Client: The target is a DinB family protein from Bacillaceae, and a minibinder is being redesigned against it.
Target sequence: MDQKEVLLEQMITCHEQKNWFVPLTVALEGVSADQAMWKEGDSNSIWEIVNHLTFWNERYLKFFKGGPLPQGKVVNDDTFDLSKVNDSNEEWVTAVSHLCNIMSEWIAVVKESDQDKLYSIAHIEYGTSWSSMIANFNTHNAYHIGQIVQIRKIQGIWDSSAGVN
Starting binder sequence: SKEYLPREDFEIILPELLEFVDYLSGGKLEEVTEEELEEIFEKSIALLTEKLKGLGYSPEAARNNAAFVVSMYLEPENFSP

Here is the predicted structure of the unmutated complex.
């Protein structure tokens, strides 16, 4: 199994194919806007986590595809921010659909990429390759999927039959 | 012509970028104004673009890779959580 195939298996596991943990589509299935906005103290809500995942996955997807660099200054805490979000069920459904489409597109572009692209530089820190950056996104996505499932358990809205057993 | 930036070319251009930014900022990058930083940004992209063209990149690929590398160096918060 080559490096690209390993990365794709991880990406698919995070997106829609159950493995040793539930994918993003299962973790978000059946969550309402009110449940997504729920917070415990200073912890992030499900919707804040979805915004954060969308921000970084979409941003790096654009970098991977060679698009123009976005303008402005990023503050990571702001990537969770919901102050400009209409908290309707319609907006929540749109947010989930958007993130899922980004993950589908990530899988598609990696499938079509060649090894020269995957070995090229994605970050100046340590000369990180795109293959290493994609691996980093796979672990980052899995980390936040775990948080989403835990928030659902705390709220009493996690169906144990959806888990990995 | 080359399109993607492999490690070997990156290892050529990164030290040149660091030296050039140090020269333009007088060794005090943290003290430059926003206007000065914008000028350093533009001049650094121009420098690395010409260097990459000399390494066999198309003009478009040279500029895109130069902009990516310079942006990551000068605006690192835009590329990391």
């Amino acid at each position: 199994m080559d490096q690209k195939e390993v990365l794709l298996e991880q990406m698919i596991t995070c997106h829609e194919q159950k493995n040793w943990f539930v994918p993003l589509t299962v973790a978000l299935e059946g969550v309402s806007a009110d449940q997504a906005m729920w917070k415990e103290g200073d912890s992030n809500s499900i919707w804040e986590i979805v915004n954060h995942l969308t921000f970084w996955n979409e941003r790096y997807l654009k970098f991977f595809k060679g698009g123009p660099l976005p303008q402005g200054k990023v503050v990571n805490d702001d990537t969770f921010d919901l102050s400009k979000v209409n908290d309707s069920n319609e907006e929540w459904v749109t947010a989930v659909s958007h993130l899922c489409n980004i993950m589908s597109e990530w899988i598609a572009v990696v499938k079509e990429s060649d090894q020269d692209k995957l070995y090229s530089i994605a970050h100046i820190e340590y000369g990180t390759s795109w293959s290493s950056m994609i691996a980093n996104f796979n672990t980052h996505n899995a980390y936040h999927i775990g948080q989403i499932v835990q928030i659902r358990k705390i709220q009493g809205i996690w169906d144990s039959s959806a888990g990995v057993n | 012509s080359k399109e993607y930036l492999p490690r070997e070319d990156f290892e050529i251009i990164l030290p040149e970028l660091l030296e050039f930014v140090d020269y333009l900022s007088g060794g005090k990058l943290e003290e430059v104004t926003e206007e000065e930083l914008e000028e350093i940004f533009e001049k650094s992209i121009a420098l690395l673009t010409e260097k990459l063209k000399g390494l066999g990149y198309s003009p478009e690929a040279a500029r895109n890779n130069a902009a990516f590398v310079v942006s990551m160096y000068l605006e690192p918060e835009n590329f990391s959580p």
Everything said here about structure or binding is a computed prediction, and none of it has been measured in the laboratory.

Client: The first mutant is F68L. Residue 68 sits in the binder's third helix, and the edit swaps an aromatic ring for a smaller, branched greasy side chain. How does it fare against the starting design?

Consultant: It ranks far worse, so the starting design stays the incumbent. The original Phe68 lies against the target's Phe63, Leu69 and Ala122. Leu68 keeps the first two but no longer reaches Ala122. Nearby, the binder's Asn78 loses its side-chain hydrogen bond to the backbone of target Val74. The likely reason is size: leucine is greasy too, but it offers less surface than phenylalanine.

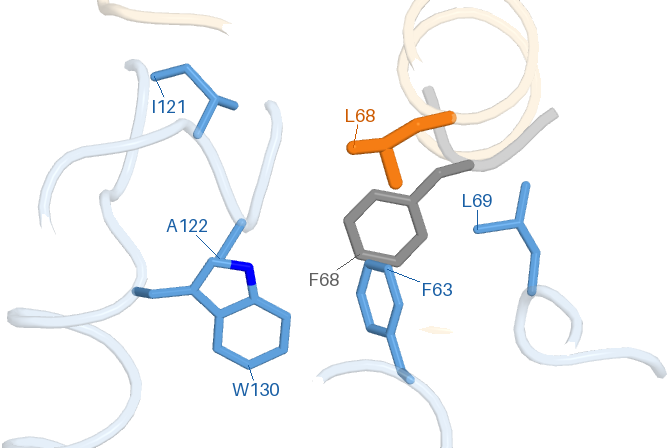
F68L in close-up, with the old side chain in gray, the new one in orange and target residues Phe63, Leu69, Ile121, Ala122 and Trp130 in blue. Only one of the repeated predictions is pictured each time, with dashes for its possible hydrogen bonds; the text goes by what most predictions agree on, which may be fewer bonds.

Client: Next is S80T, in the loop near the binder's C-terminus. Threonine keeps serine's hydroxyl and adds a methyl group. Does that matter?

Consultant: Hardly: predicted binding is about the same, and the edit is not carried forward. In the incumbent, Ser80 forms a hydrogen bond with target His123. Thr80 gives that up and only grazes His123 and Trp56 of the target. Since losing the bond costs next to nothing in the ranking, it probably contributes little at this spot.

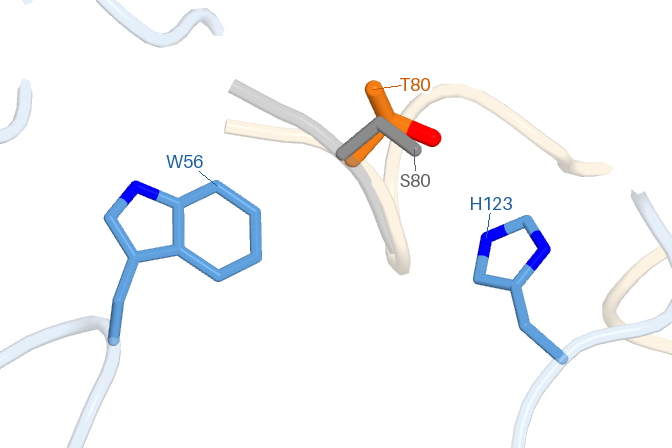
S80T in close-up, with target residues Trp56 and His123.

Client: Back to position 68 in the third helix, now with F68R. This replaces the aromatic ring with a long, positively charged side chain. What happens?

Consultant: A predicted gain. F68R is carried forward and becomes the incumbent. Phe68 touches the target's Phe63, Leu69 and Ala122. Arg68 still lies along Phe63, and its side chain also hydrogen-bonds to the backbone of target Ile121 and Ala122. Around it, the binder's Asn64 picks up a side-chain hydrogen bond to the backbone of target Gly66, and Ala67 settles against target Leu69. A fair inference is that arginine suits this site because it is long enough to cover a greasy neighbor and polar enough to bond with exposed backbone.

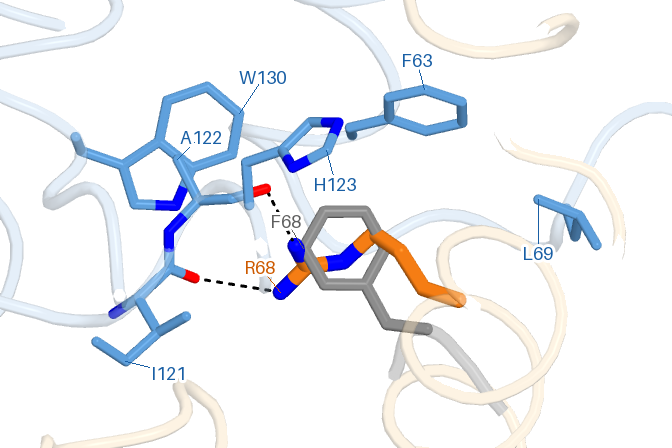
F68R in close-up, with target residues Phe63, Leu69, Ile121, Ala122, His123 and Trp130.

Client: The neighboring helix residue comes next: A67R, made on top of F68R. A tiny side chain becomes a long, charged one. Does a second arginine work here?

Consultant: It is expected to hurt badly, and the incumbent is unchanged. Ala67 rests against target Leu69, whereas Arg67 makes only glancing contact with it. The disturbance spreads: the binder's Leu5 no longer packs against target Ile121, and Asn64 loses its hydrogen bond to the backbone of Gly66. Probably there is simply too little room for a bulky, charged group beside that leucine.

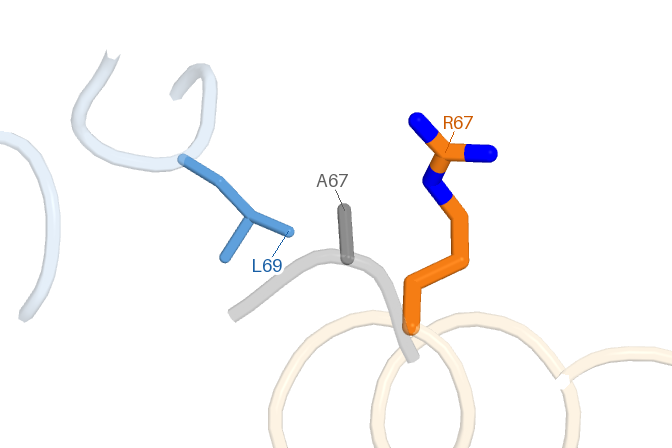
A67R in close-up, with target residue Leu69.

Client: Now a double mutant in the C-terminal loop: N78E with S80V. One edit adds a negative charge, and the other trades a hydroxyl for a greasy branch. How does the pair do?

Consultant: Predicted binding is much weaker, and neither edit is kept. In the incumbent, Asn78 uses its backbone to hydrogen-bond with target Arg59, and its side chain to bond with the backbone of Gly72 and Val74. Glu78 keeps only backbone-to-backbone bonds with Gly72 and Val74, plus packing on target Lys73. Val80 actually gains contacts, with target Lys73 and Val75, and backbone bonds to Val74 and Asn76. So the loop seems to have shifted along the target, and the new contacts don't make up for the old. The pair can't show which edit is to blame.

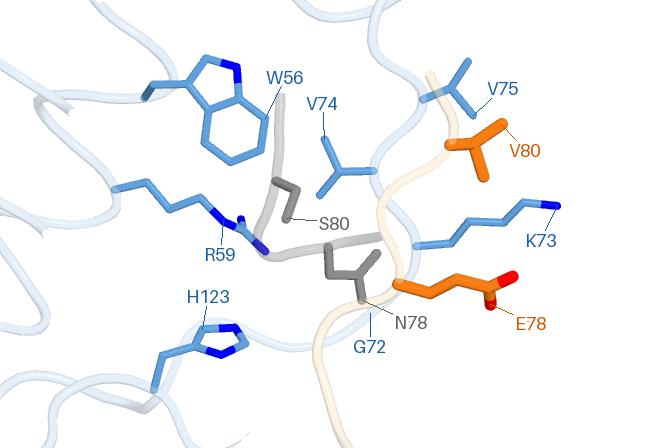
N78E and S80V in close-up, with target residues Trp56, Arg59, Gly72, Lys73, Val74, Val75 and His123.

Client: Position 79, in the same loop, is next, with F79I. It is still greasy, but the flat ring is gone. Is that a fair trade?

Consultant: No, it is a large predicted loss, and Phe79 stays. In the incumbent, Phe79 packs against the target's Phe63 and Leu69, while its backbone hydrogen-bonds with target Tyr60. With Ile79, the modelling no longer settles on a trustworthy placement for the binder, so there are no new contacts to compare. The inference is that greasiness alone is not enough here and that the aromatic ring matters.

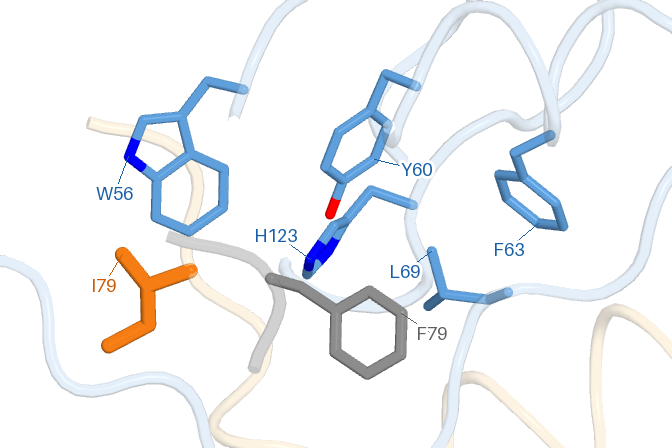
F79I in close-up, with target residues Trp56, Tyr60, Phe63, Leu69 and His123.

Client: Position 78 again, this time as the single edit N78S. Serine is smaller than asparagine but still polar and uncharged. What does the shorter side chain do?

Consultant: It ranks better, and N78S joins F68R in the incumbent. Ser78 keeps the backbone hydrogen bond to target Arg59, the side-chain bond to the backbone of Val74, and the packing on Val74. It gives up the side-chain bond to the backbone of Gly72, and the binder's Ser71 drifts off target Leu69. On contacts alone this looks like a small step back, so they don't explain the gain. A more compact side chain may simply fit this strand-like stretch of contacts more easily.

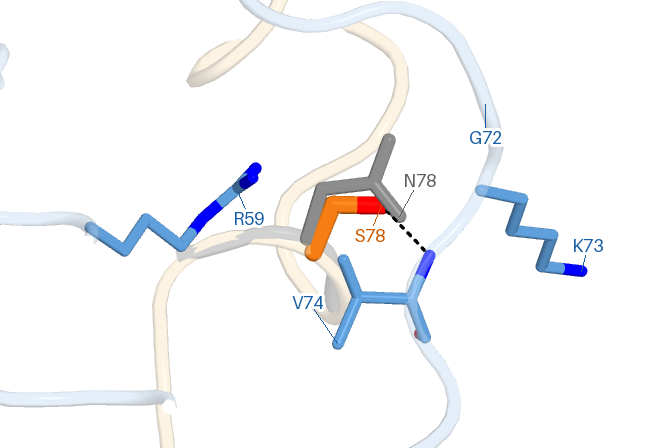
N78S in close-up, with target residues Arg59, Gly72, Lys73 and Val74.

Client: Another double mutant: L5S, near the binder's N-terminus, with S80D, near its C-terminus. The first removes a greasy side chain, and the second adds a negative charge. What is the result?

Consultant: It ranks far worse, and the incumbent holds. Leu5 packs against target Ile121 and pairs with it backbone to backbone. Ser80 only brushes Trp56, Asn76 and His123 of the target. In the mutant, no placement of the binder can be trusted, so the replacements can't be read at either site. Losing leucine's greasy contact is a plausible cause, but the aspartate came along with it and the two effects can't be separated.

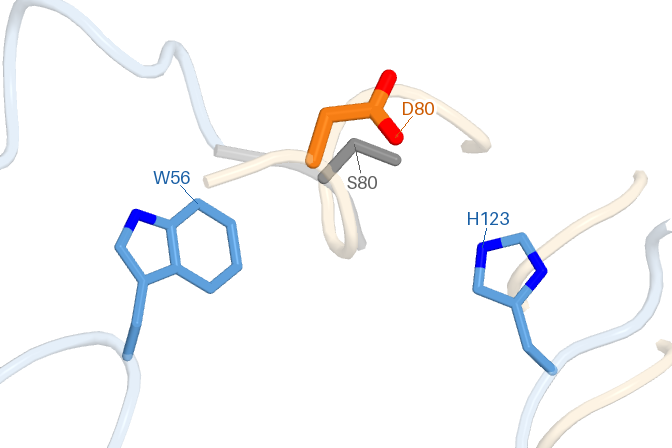
S80D in close-up, with target residues Trp56 and His123.

Client: At the very last residue, P81R puts a long, charged side chain in place of a compact, rigid one. Does the chain's end matter?

Consultant: Apparently a great deal: predicted binding is far weaker, and Pro81 is retained. In the incumbent, Pro81 packs against target Trp56. With Arg81, the predicted complex loses any dependable arrangement, so no replacement contact can be described. Proline's compact, greasy surface presumably suits the tryptophan better than a flexible charged chain does.

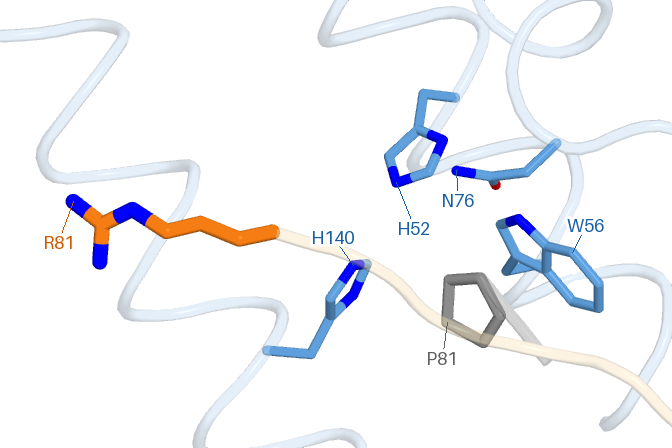
P81R laid onto the earlier design's pose, with target residues His52, Trp56, Asn76 and His140.

Client: In the first helix, R7Q swaps a positive side chain for a shorter, neutral one that can still hydrogen-bond. Is the charge needed?

Consultant: The mutant ranks worse, though the drop is not among the large ones, and Arg7 stays. Arg7 packs on the target's Ile121 and Gly127, and its side chain hydrogen-bonds to the backbone of Gly127. Gln7 merely skims those two residues and forms no such bond. Reach is the simplest explanation, since glutamine is shorter, although the lost charge could also play a part.

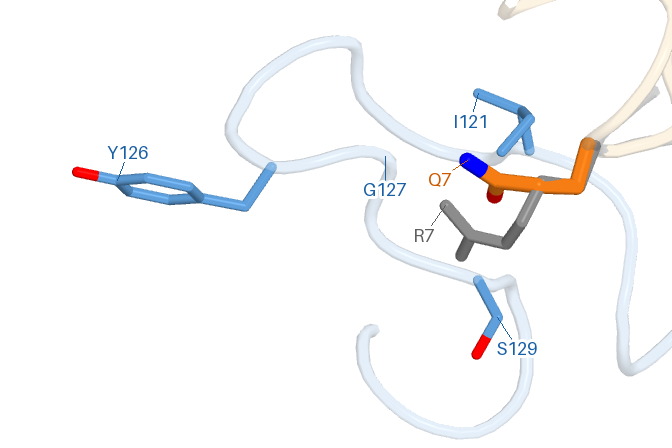
R7Q in close-up, with target residues Ile121, Tyr126, Gly127 and Ser129.

Client: Position 79 returns with F79M. Methionine is long, flexible and greasy, but not aromatic. Can it stand in for phenylalanine?

Consultant: Not according to the predictions, which show a large loss. The incumbent keeps Phe79, with its packing on target Phe63 and Leu69 and its backbone bond to Tyr60. As with isoleucine, the binder has no reliable placement once the ring is gone. Two different greasy side chains now fail here, which strengthens the inference that this site wants an aromatic ring.

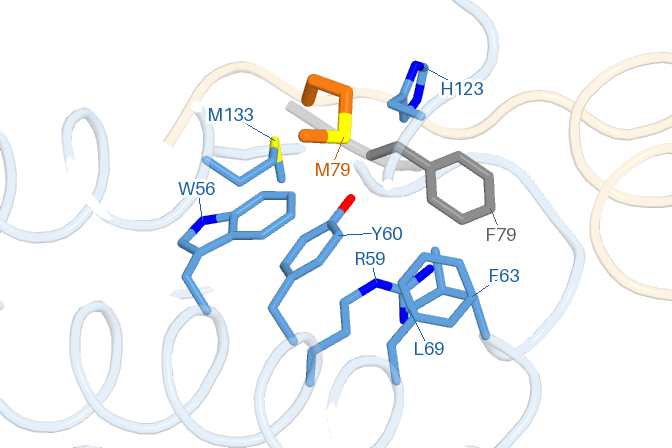
F79M in close-up, with target residues Trp56, Arg59, Tyr60, Phe63, Leu69, His123 and Met133.

Client: What about S78Y, which puts a large aromatic side chain where the incumbent has a small serine?

Consultant: It is expected to hurt severely, and Ser78 remains. Tyr78 keeps the backbone hydrogen bond to target Arg59 and packs on Gly72 and Lys73. Gone are serine's side-chain bond to the backbone of Val74 and its packing on that residue. Farther away, the binder's Leu5 comes off target Ile121, and Asn64 loses its bond to the backbone of Gly66. Tyrosine's bulk probably forces a rearrangement.

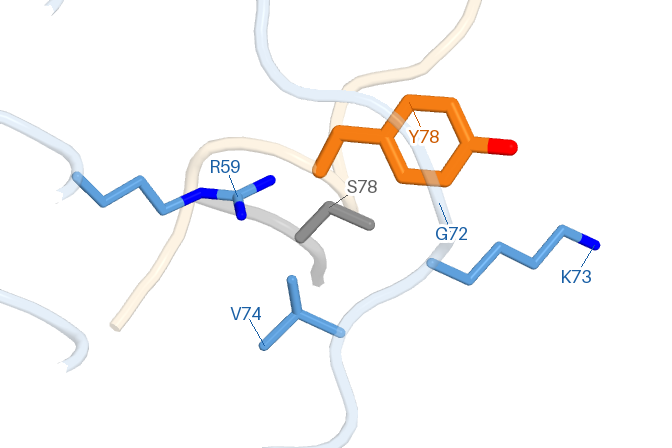
S78Y in close-up, with target residues Arg59, Gly72, Lys73 and Val74.

Client: The next mutant pairs P6T, in the N-terminal loop, with S71A, in the third helix. One edit brings in a hydroxyl and the other removes one. Where does that land?

Consultant: It ranks better, and both edits enter the incumbent alongside F68R and N78S. Position 6 looks unchanged: proline and threonine alike only skirt Ser120 and Ile121 of the target. Position 71 does change, because Ser71 scarcely meets target Leu69 while Ala71 packs against it. Swapping a polar group for a greasy one beside a leucine is a sensible explanation, but the edits were never tested apart, so P6T may contribute too.

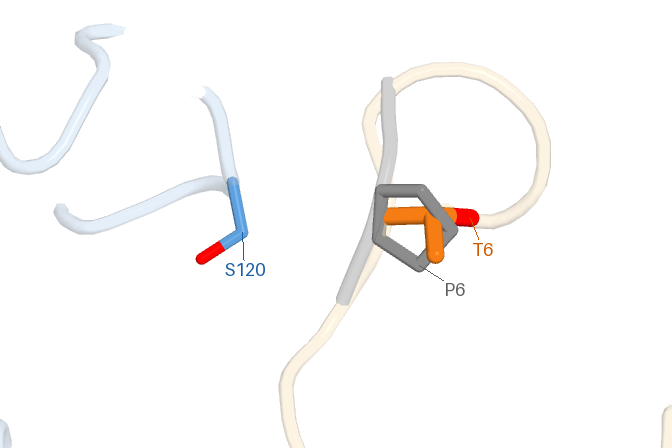
P6T in close-up, with target residue Ser120.

Client: Then a double mutant in the C-terminal loop, F79Y with P81Q. Tyrosine keeps the ring and adds a hydroxyl, and glutamine replaces the terminal proline. Does keeping the ring help?

Consultant: Not in this pairing, which ranks far worse, so both original residues stay. The incumbent has Phe79 on target Phe63 and Leu69, and Pro81 on target Trp56. The mutant yields no placement worth trusting, so neither new side chain can be judged by its contacts. Losing proline's contact with the tryptophan may be enough, as P81R also fails, but the tyrosine is not cleared.

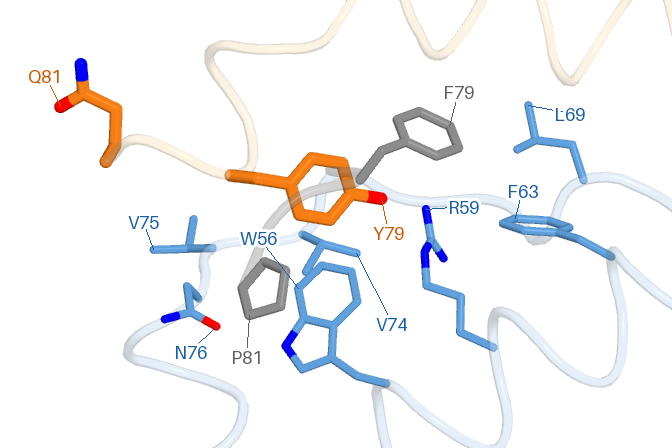
F79Y and P81Q laid onto the earlier design's pose, with target residues Trp56, Arg59, Phe63, Leu69, Val74, Val75 and Asn76.

Client: F79Y appears again, now with Y73I in the third helix, so one ring gains a hydroxyl and another is replaced by a branched greasy chain. How does this version rank?

Consultant: Far worse, and the incumbent is unaltered. This time the binder does have a readable placement. Ile73 still packs on target Ile124, as Tyr73 does. Tyr79 holds on to Phe63, Leu69 and the backbone bond to Tyr60, and adds packing on Arg59 and a backbone bond to His123. The losses are elsewhere: the binder's Tyr4 leaves target Ser120, and Asn64 leaves Gly67 and Pro68. These changes look too modest to account for so large a drop, and the blame can't be assigned to either edit.

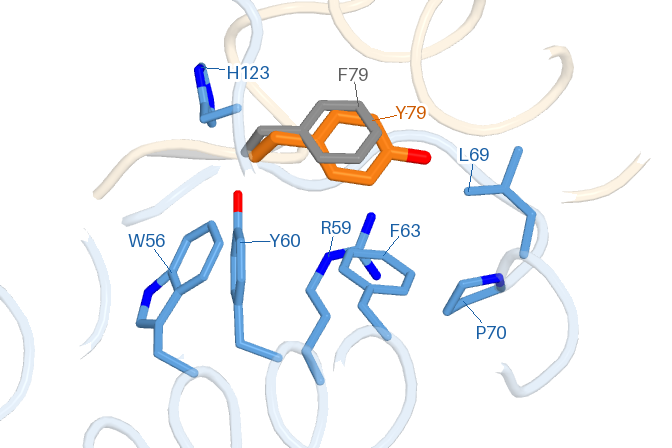
F79Y in close-up, with target residues Trp56, Arg59, Tyr60, Phe63, Leu69, Pro70 and His123.

Client: Back to position 78 with S78T, which keeps the hydroxyl and adds just one methyl group. Is that tolerated?

Consultant: No, the predicted loss is large, and Ser78 stays. Thr78 keeps its backbone bond to target Arg59, but its side chain now bonds to the backbone of Gly72 instead of Val74, and it packs on Pro70 and Gln71. The binder's Asn64 also loses its bond to the backbone of Gly66. Even a little extra bulk seems enough to move the loop off its preferred contacts.

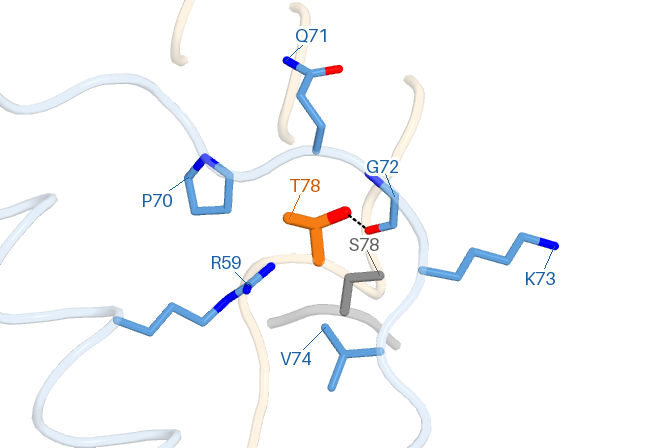
S78T in close-up, with target residues Arg59, Pro70, Gln71, Gly72, Lys73 and Val74.

Client: And S78D, which is compact like serine's other replacements are not, but negatively charged?

Consultant: Predicted binding is again much weaker, and the edit is dropped. Asp78 barely meets target Val74, and both of serine's hydrogen bonds, the backbone one to Arg59 and the side-chain one to the backbone of Val74, disappear. Asn64 loses its bond to the backbone of Gly66 here too. The negative charge is the likeliest culprit, even with a basic arginine and lysine close by on the target.

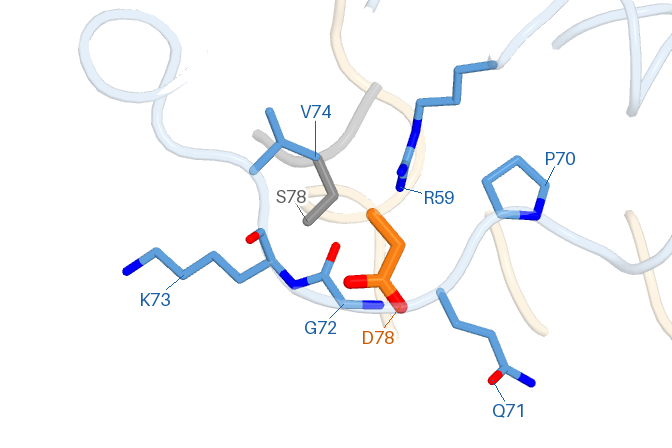
S78D in close-up, with target residues Arg59, Pro70, Gln71, Gly72, Lys73 and Val74.

Client: Which design comes out on top overall?

Consultant: The incumbent carrying F68R, N78S, P6T and S71A, which ranks far better than the starting design.
Final binder sequence: SKEYLTREDFEIILPELLEFVDYLSGGKLEEVTEEELEEIFEKSIALLTEKLKGLGYSPEAARNNAARVVAMYLEPESFSP

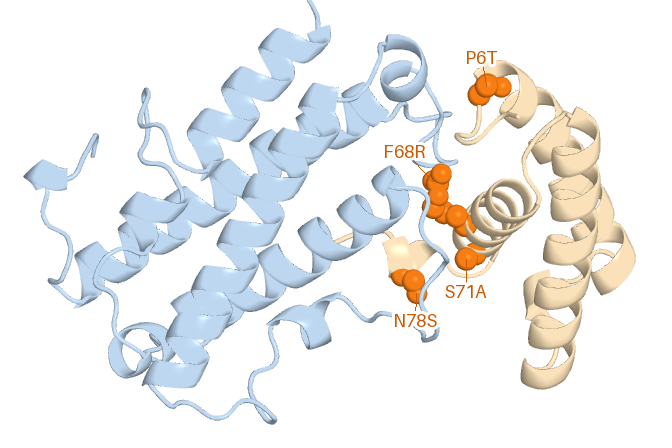
The whole final complex, with the target in pale blue, the binder in pale orange and the side chains that differ from the start as orange spheres.

Client: So what does this target want from a binder?

Consultant: The predictions favor a firmly anchored C-terminal loop. Position 79 should stay phenylalanine, set against target Phe63 and Leu69: isoleucine and methionine both fail alone, and tyrosine fails in two pairings that leave its own effect open. Position 81 favors proline against Trp56. Arginine fails there, and glutamine fails alongside F79Y. Position 78 favors a small, uncharged polar residue, with serine ahead of asparagine. Threonine, tyrosine and aspartate all do badly, so avoid added bulk or negative charge. Position 80 is more forgiving, at least of threonine.

On the third helix, position 68 favors a long side chain that can cover Phe63 and also bond with the backbone of Ile121 and Ala122. Arginine does this, and leucine falls short. Position 67 should stay small beside Leu69, and a small greasy residue at 71 probably helps, though that edit was only tried with P6T. On the first helix, arginine at position 7 is worth keeping for its reach to Ile121 and Gly127. Leucine at position 5 looks valuable against Ile121, but its only test came paired with S80D, so that lesson remains tentative.